Supplementary note: sequential changes to a nanobody against a Sphingopyxis reductase C-terminal domain-containing protein

Target, a reductase C-terminal domain-containing protein from Sphingopyxis (possibly one domain of it): MLNGANANARTAMAGISSGANELSLRGDPATGAFSVFCFRDRRLLAVESVNRPQDQRAARKLILTQGLTPDQARDEDADLRAITAVRQECIGA
Starting binder, a nanobody of 113 residues: QVQLQESGGGLVQPGGSLRLSCAASGTSFSHLYLGWYRQAPGKERELVASISLLDSLGYAESVEGRFTISRDNVKNTLYLQMNSLKPEDTAMYYCRDFIRDSWGQGTQVTVSS

Both chains were numbered sequentially from the first residue shown. The site on the target was largely a strand surface. Leu23, Leu25, Phe34, Val36 and Met13 gave it a greasy face, Glu48 supplied a negative charge, and the loop from Gly15 to Ala20 bordered it. In the starting model, the binder's Tyr33 (CDR1) lay against target Leu23, Val36 and Cys38. From CDR2, Ser52 hydrogen-bonded to Glu48, Leu53 covered Phe34 and Val36, Leu54 sat among Thr11, Met13 and Glu48, and Ser56 hydrogen-bonded to Ser17. From CDR3, Phe98 met Leu23 and Ile99 met Pro29.

All structures here were modelled, and every effect on binding was a computed estimate, not a laboratory measurement. Each round altered the best design so far, called the reference.

Round 1 combined S52D in CDR2 with F98N in CDR3. Relative to the reference, the pair was predicted to weaken the association with the target, and the reference stayed as it was. Ser52 had hydrogen-bonded to target Glu48, and Phe98 had rested on Leu23. The variant could not be placed reliably, so its new contacts are unknown. Asp brought a negative charge towards Glu48 and Asn replaced a greasy ring with a polar group; either may have hurt, and the round cannot separate them.

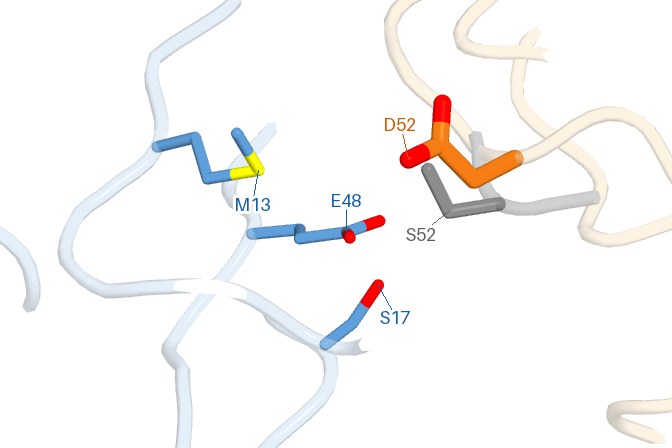
Close-up of S52D, with the old side chain in gray, the new one in orange, and target residues Met13, Ser17 and Glu48 in blue. In every panel, a dashed line is a polar contact in that particular model; the description keeps to bonds found in a majority of the models.

Round 2 tested Y33F in CDR1, which was flagged as probably indistinguishable from the reference; it was not carried forward. Phe33 kept the contacts Tyr33 had made with target Leu23, Val36 and Cys38. The two side chains differ only by a hydroxyl, so the ring probably did most of the work here.

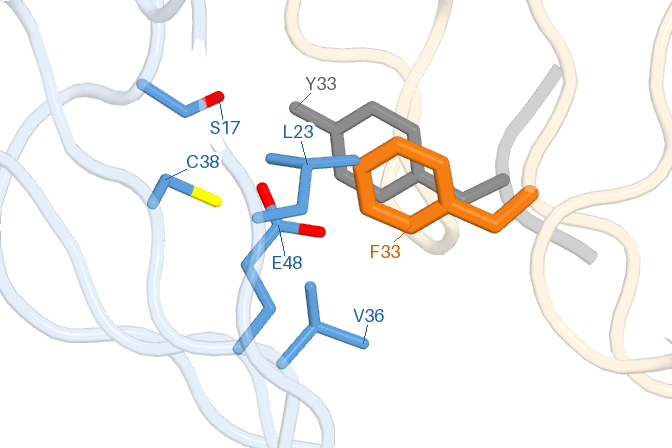
Close-up of Y33F, with target residues Ser17, Leu23, Val36, Cys38 and Glu48.

Round 3 introduced L54K in CDR2. This yielded a binder predicted to grip the target less firmly than the reference, which was retained. Leu54 had nestled against target Thr11, Met13 and Glu48, whereas the model gave no dependable position for Lys54. Although Lys could in principle pair with the acidic Glu48, the likely cost was putting a charged chain where a greasy one had met Met13.

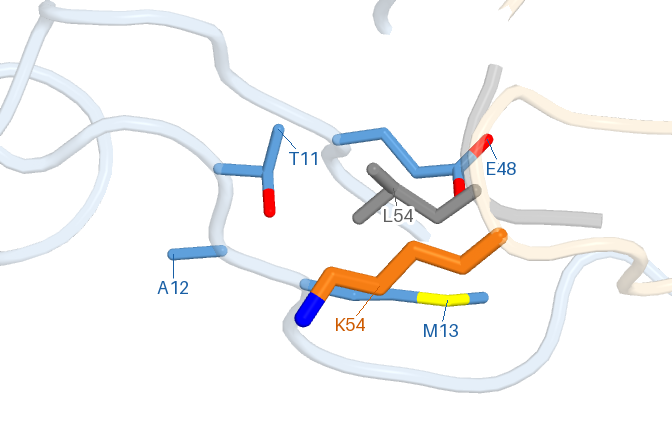
Close-up of L54K, with target residues Thr11, Ala12, Met13 and Glu48.

Round 4 returned to CDR1 with Y33L. Relative to the reference, this change was predicted to weaken the association with the target severely, and it was dropped. Tyr33 had covered Leu23, Val36 and Cys38; no trustworthy contacts were modelled for Leu33. Leu is greasy but has no aromatic ring, which suggests that the flat ring mattered, not greasiness alone.

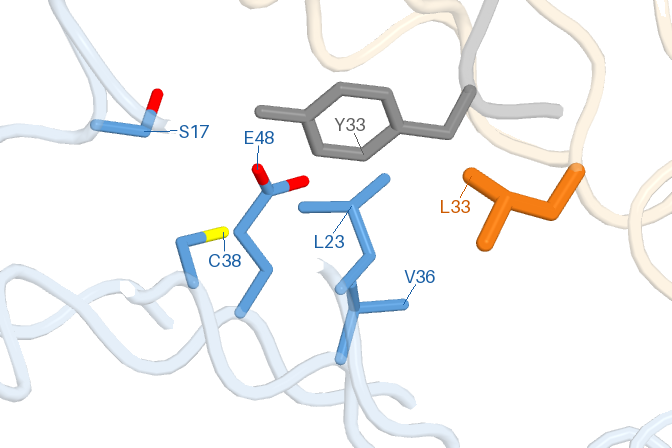
Close-up of Y33L, with target residues Ser17, Leu23, Val36, Cys38 and Glu48.

Round 5 placed proline in CDR3 through F98P, flagged as probably looser than the reference, which remained in place. Phe98 had leaned on target Leu23. The position of Pro98 was uncertain, but proline is smaller and lacks the aromatic ring, so it probably offered Leu23 less greasy surface.

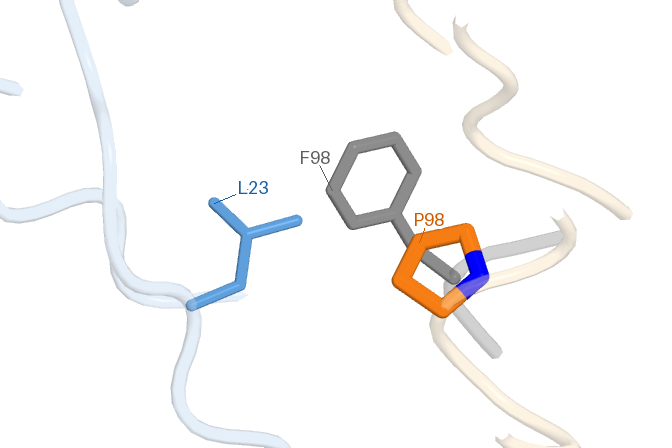
Close-up of F98P, the variant laid onto the earlier design's pose, with target residue Leu23.

Round 6 made the change S52N in CDR2. The resulting binder was predicted to hold the target less firmly than the reference, so Ser52 was kept. Its hydrogen bond to target Glu48 had no confirmed replacement, because Asn52 was not modelled reliably. Asn is uncharged, so repulsion from Glu48 cannot explain this result; its larger size is one possible cause.

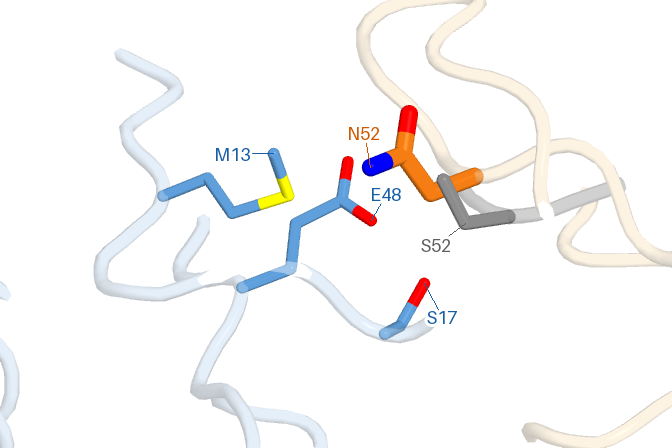
Close-up of S52N, with target residues Met13, Ser17 and Glu48.

Round 7 enlarged the CDR1 aromatic with Y33W. Relative to the reference, the change was not predicted to alter the association with the target, and Tyr33 stayed. Trp33 held on to Leu23, Val36 and Cys38 and also touched target Ser17 and Glu48. The extra contacts brought no predicted gain, but another aromatic ring was evidently tolerated.

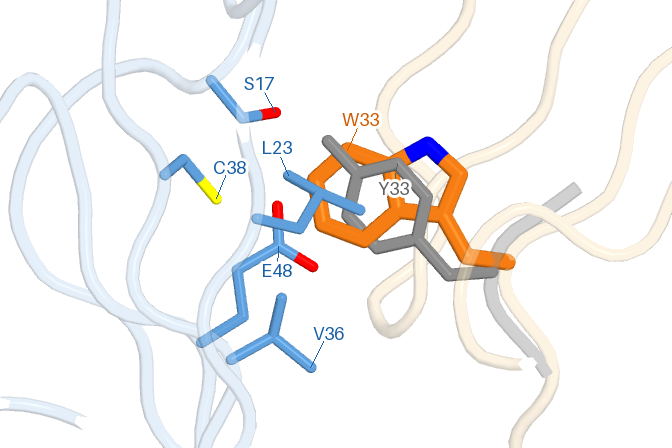
Close-up of Y33W, with target residues Ser17, Leu23, Val36, Cys38 and Glu48.

Round 8 put proline in CDR2 through L54P, flagged as probably looser than the reference, which did not change. Leu54 had contacted target Thr11, Met13 and Glu48, and no dependable contacts were available for Pro54. Proline is smaller and more rigid than leucine, so it may have filled this spot poorly.

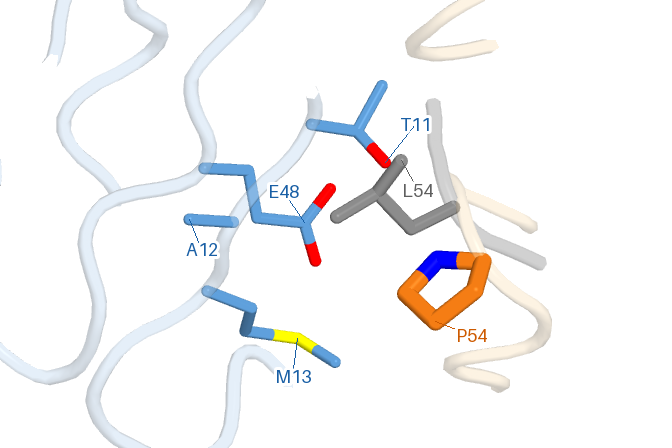
Close-up of L54P, the variant laid onto the earlier design's pose, with target residues Thr11, Ala12, Met13 and Glu48.

Round 9 tried Y33V in CDR1. It yielded a binder predicted to grip the target less firmly than the reference, and it was set aside. The original ring had lain over Leu23, Val36 and Cys38, while the model was unsure where Val33 would sit. Like leucine, valine is greasy but not aromatic, and it is smaller still.

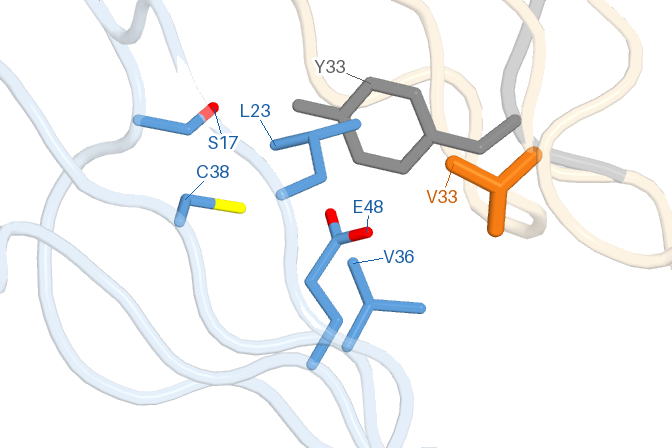
Close-up of Y33V, with target residues Ser17, Leu23, Val36, Cys38 and Glu48.

Round 10 joined H31V in CDR1 to L54F in CDR2. Relative to the reference, the pair was not predicted to alter the association with the target, and neither change was adopted. His31 had only grazed target Ala9, Phe34 and Val50, while Val31 settled against Phe34. Phe54 kept the contacts of Leu54 and added Ala12, and the backbone of binder Leu57 gained a hydrogen bond to Ser18. The contacts do not explain why these additions brought no predicted benefit.

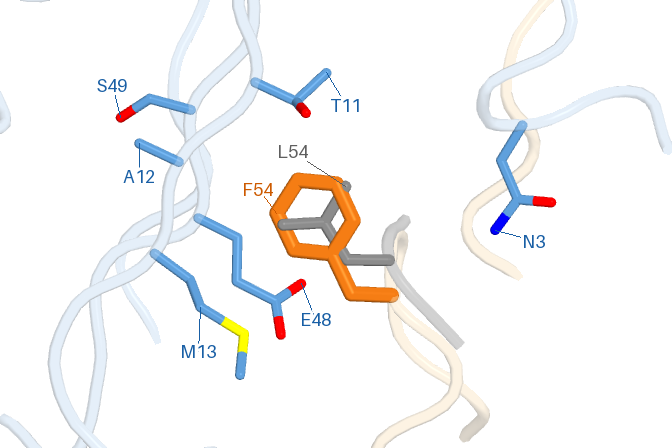
Close-up of L54F, with target residues Asn3, Thr11, Ala12, Met13, Glu48 and Ser49.

Round 11 introduced S56F in CDR2, flagged as probably indistinguishable from the reference, which was left alone. Ser56 had hydrogen-bonded to target Ser17; Phe56 gave that up and lay against Met13 instead. Binder Phe98 also gained contact with Val36. A polar contact had been exchanged for greasy ones, perhaps with little net effect.

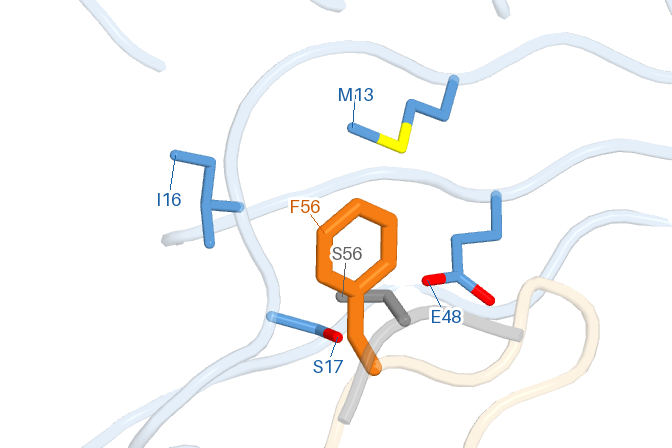
Close-up of S56F, with target residues Met13, Ile16, Ser17 and Glu48.

Round 12 made the change L53Q in CDR2. The variant was predicted to grip the target less firmly than the reference, and Leu53 was kept. Leu53 had covered target Phe34 and Val36 while its backbone hydrogen-bonded to Glu48. Gln53 had no reliable modelled position, but its polar side chain was probably a poor partner for that greasy pair.

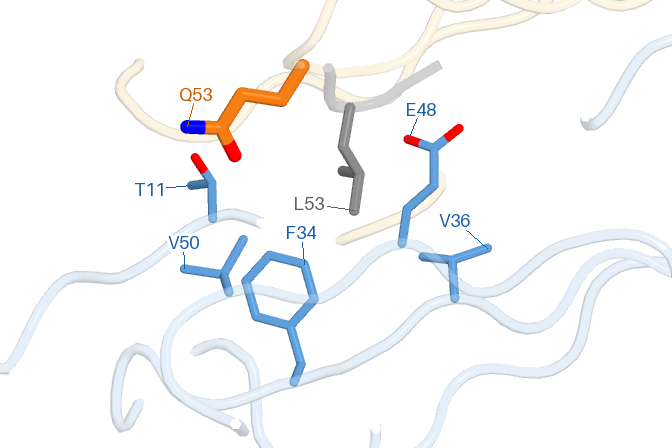
Close-up of L53Q, with target residues Thr11, Phe34, Val36, Glu48 and Val50.

Round 13 tested G58E, also in CDR2. Relative to the reference, this change was predicted to strengthen the association with the target, and the design carrying it became the new reference. Gly58 had made only slight contact with target Ser18. The side chain of Glu58 hydrogen-bonded to the backbone of Gly19, although Tyr33 lost its contact with Cys38. Glycine has no side chain to offer, so the new polar reach is a likely source of the gain.

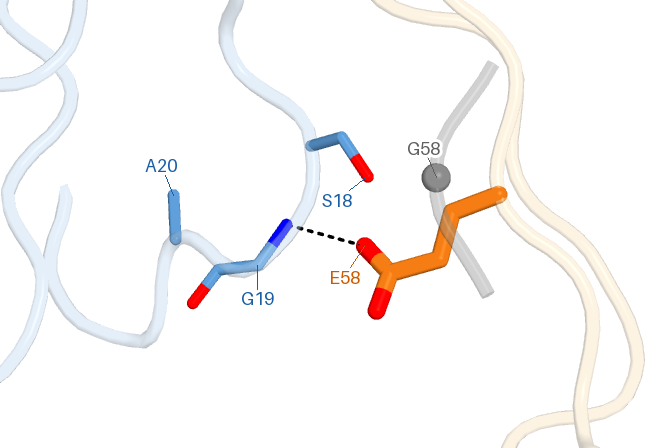
Close-up of G58E, with target residues Ser18, Gly19 and Ala20.

Round 14 applied L54F alone to the design containing Glu58. It was flagged as probably looser than the reference, so Leu54 stayed. In this reference, Leu54 had touched target Thr11, Ala12, Met13 and Glu48, with a backbone hydrogen bond to Glu48. Phe54 reached Ser49 and Val50 but lost Ala12 and that hydrogen bond, and neighboring Leu53 lost Val50. The larger ring may have disturbed a good fit.

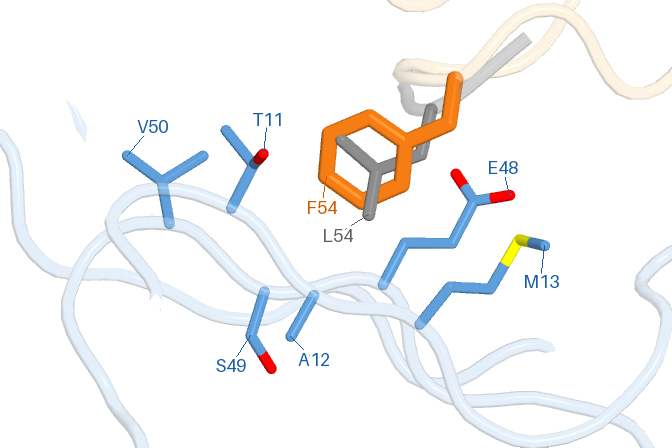
Close-up of L54F, with target residues Thr11, Ala12, Met13, Glu48, Ser49 and Val50.

Round 15 made the change S56Q in CDR2. The resulting binder was predicted to grip the target more firmly than the reference, and it took over that role, now with both Glu58 and Gln56. Ser56 had been only loosely engaged with Ser17 and Glu48. Gln56 lay against Met13 and Ile16 and hydrogen-bonded to Glu48 and to the backbone of Gly15 and Ser17. Its longer, polar side chain probably made this combination possible.

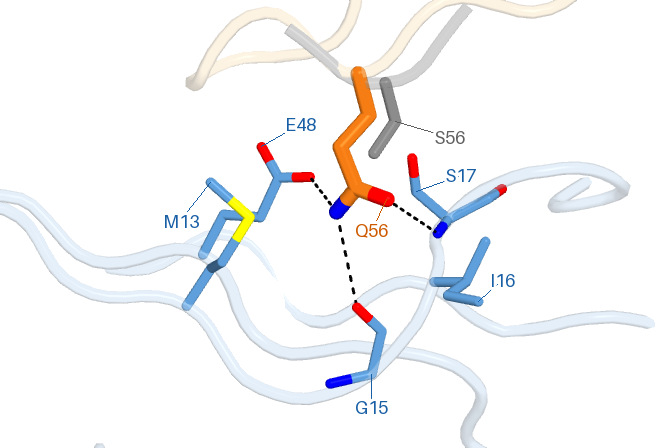
Close-up of S56Q, with target residues Met13, Gly15, Ile16, Ser17 and Glu48.

Round 16 paired H31P in CDR1 with I99L in CDR3. Relative to the reference, the pair was predicted to strengthen the association with the target by a large margin, and both changes were carried forward. His31 had contacted Phe34 and Val50, whereas Pro31 held no lasting contact. Leu99 kept Leu25, which Ile99 had touched, and added Leu23. The binder also shifted on the target: Phe29 met Pro29, Leu32 met Phe34, and the Tyr33 side chain hydrogen-bonded to the backbone of Ser17, while Gln56 lost its bond to Gly15. The gain may reflect this wider resettling, and it cannot be assigned to either change alone.

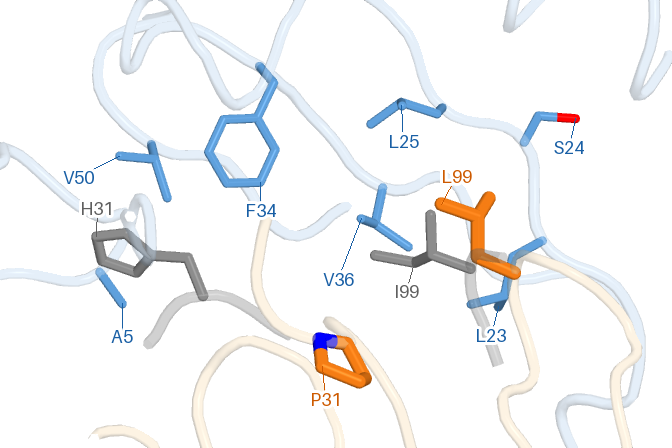
Close-up of I99L and H31P, with target residues Ala5, Leu23, Ser24, Leu25, Phe34, Val36 and Val50.

The design from round 16 was the best of the run, predicted to bind far more strongly than the start. It carried H31P, S56Q, G58E and I99L.

Best design: QVQLQESGGGLVQPGGSLRLSCAASGTSFSPLYLGWYRQAPGKERELVASISLLDQLEYAESVEGRFTISRDNVKNTLYLQMNSLKPEDTAMYYCRDFLRDSWGQGTQVTVSS

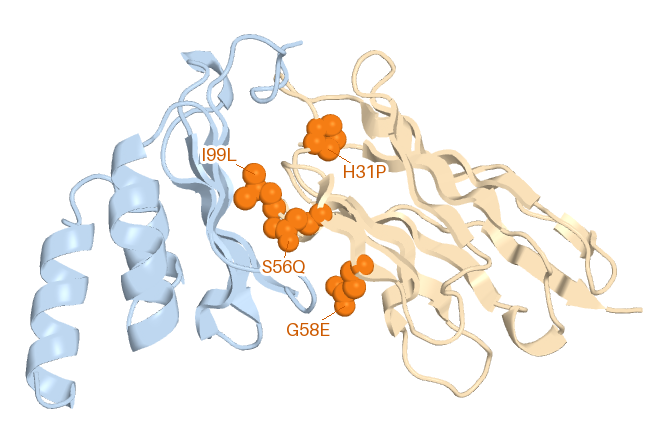
The whole final complex, with the target in pale blue, the binder in pale orange, and the side chains that differ from the start as orange spheres.

Taken together, the predictions favored a binder that covered the target's greasy strands and used polar side chains at the edges. Position 33 wanted an aromatic: Phe and Trp matched Tyr, while Leu and Val did not. Tyr had an added attraction in the final model, where it hydrogen-bonded to Ser17, though Phe and Trp were not retested there. Leu53 suited Phe34 and Val36, and polar Gln was disfavored. Leu54 suited the pocket around Thr11, Met13 and Glu48; Lys and Pro were disfavored, and Phe was neutral alongside H31V but worse alone in a later design. Phe98 was best left to meet Leu23, since Pro was disfavored and Asn failed only in company with S52D.

Near Glu48, small, polar Ser52 was favored over Asn, and Asp fared no better in its paired test. Along the Gly15 to Ala20 loop, longer polar side chains were favored: Gln56 for Ser17 and Glu48, and Glu58 for the backbone of Gly19. Pro31 and Leu99 were favored only as a pair, so their separate value remains open. The things to avoid were charged or polar replacements on the greasy face, loss of the ring at position 33, and proline at positions 54 and 98.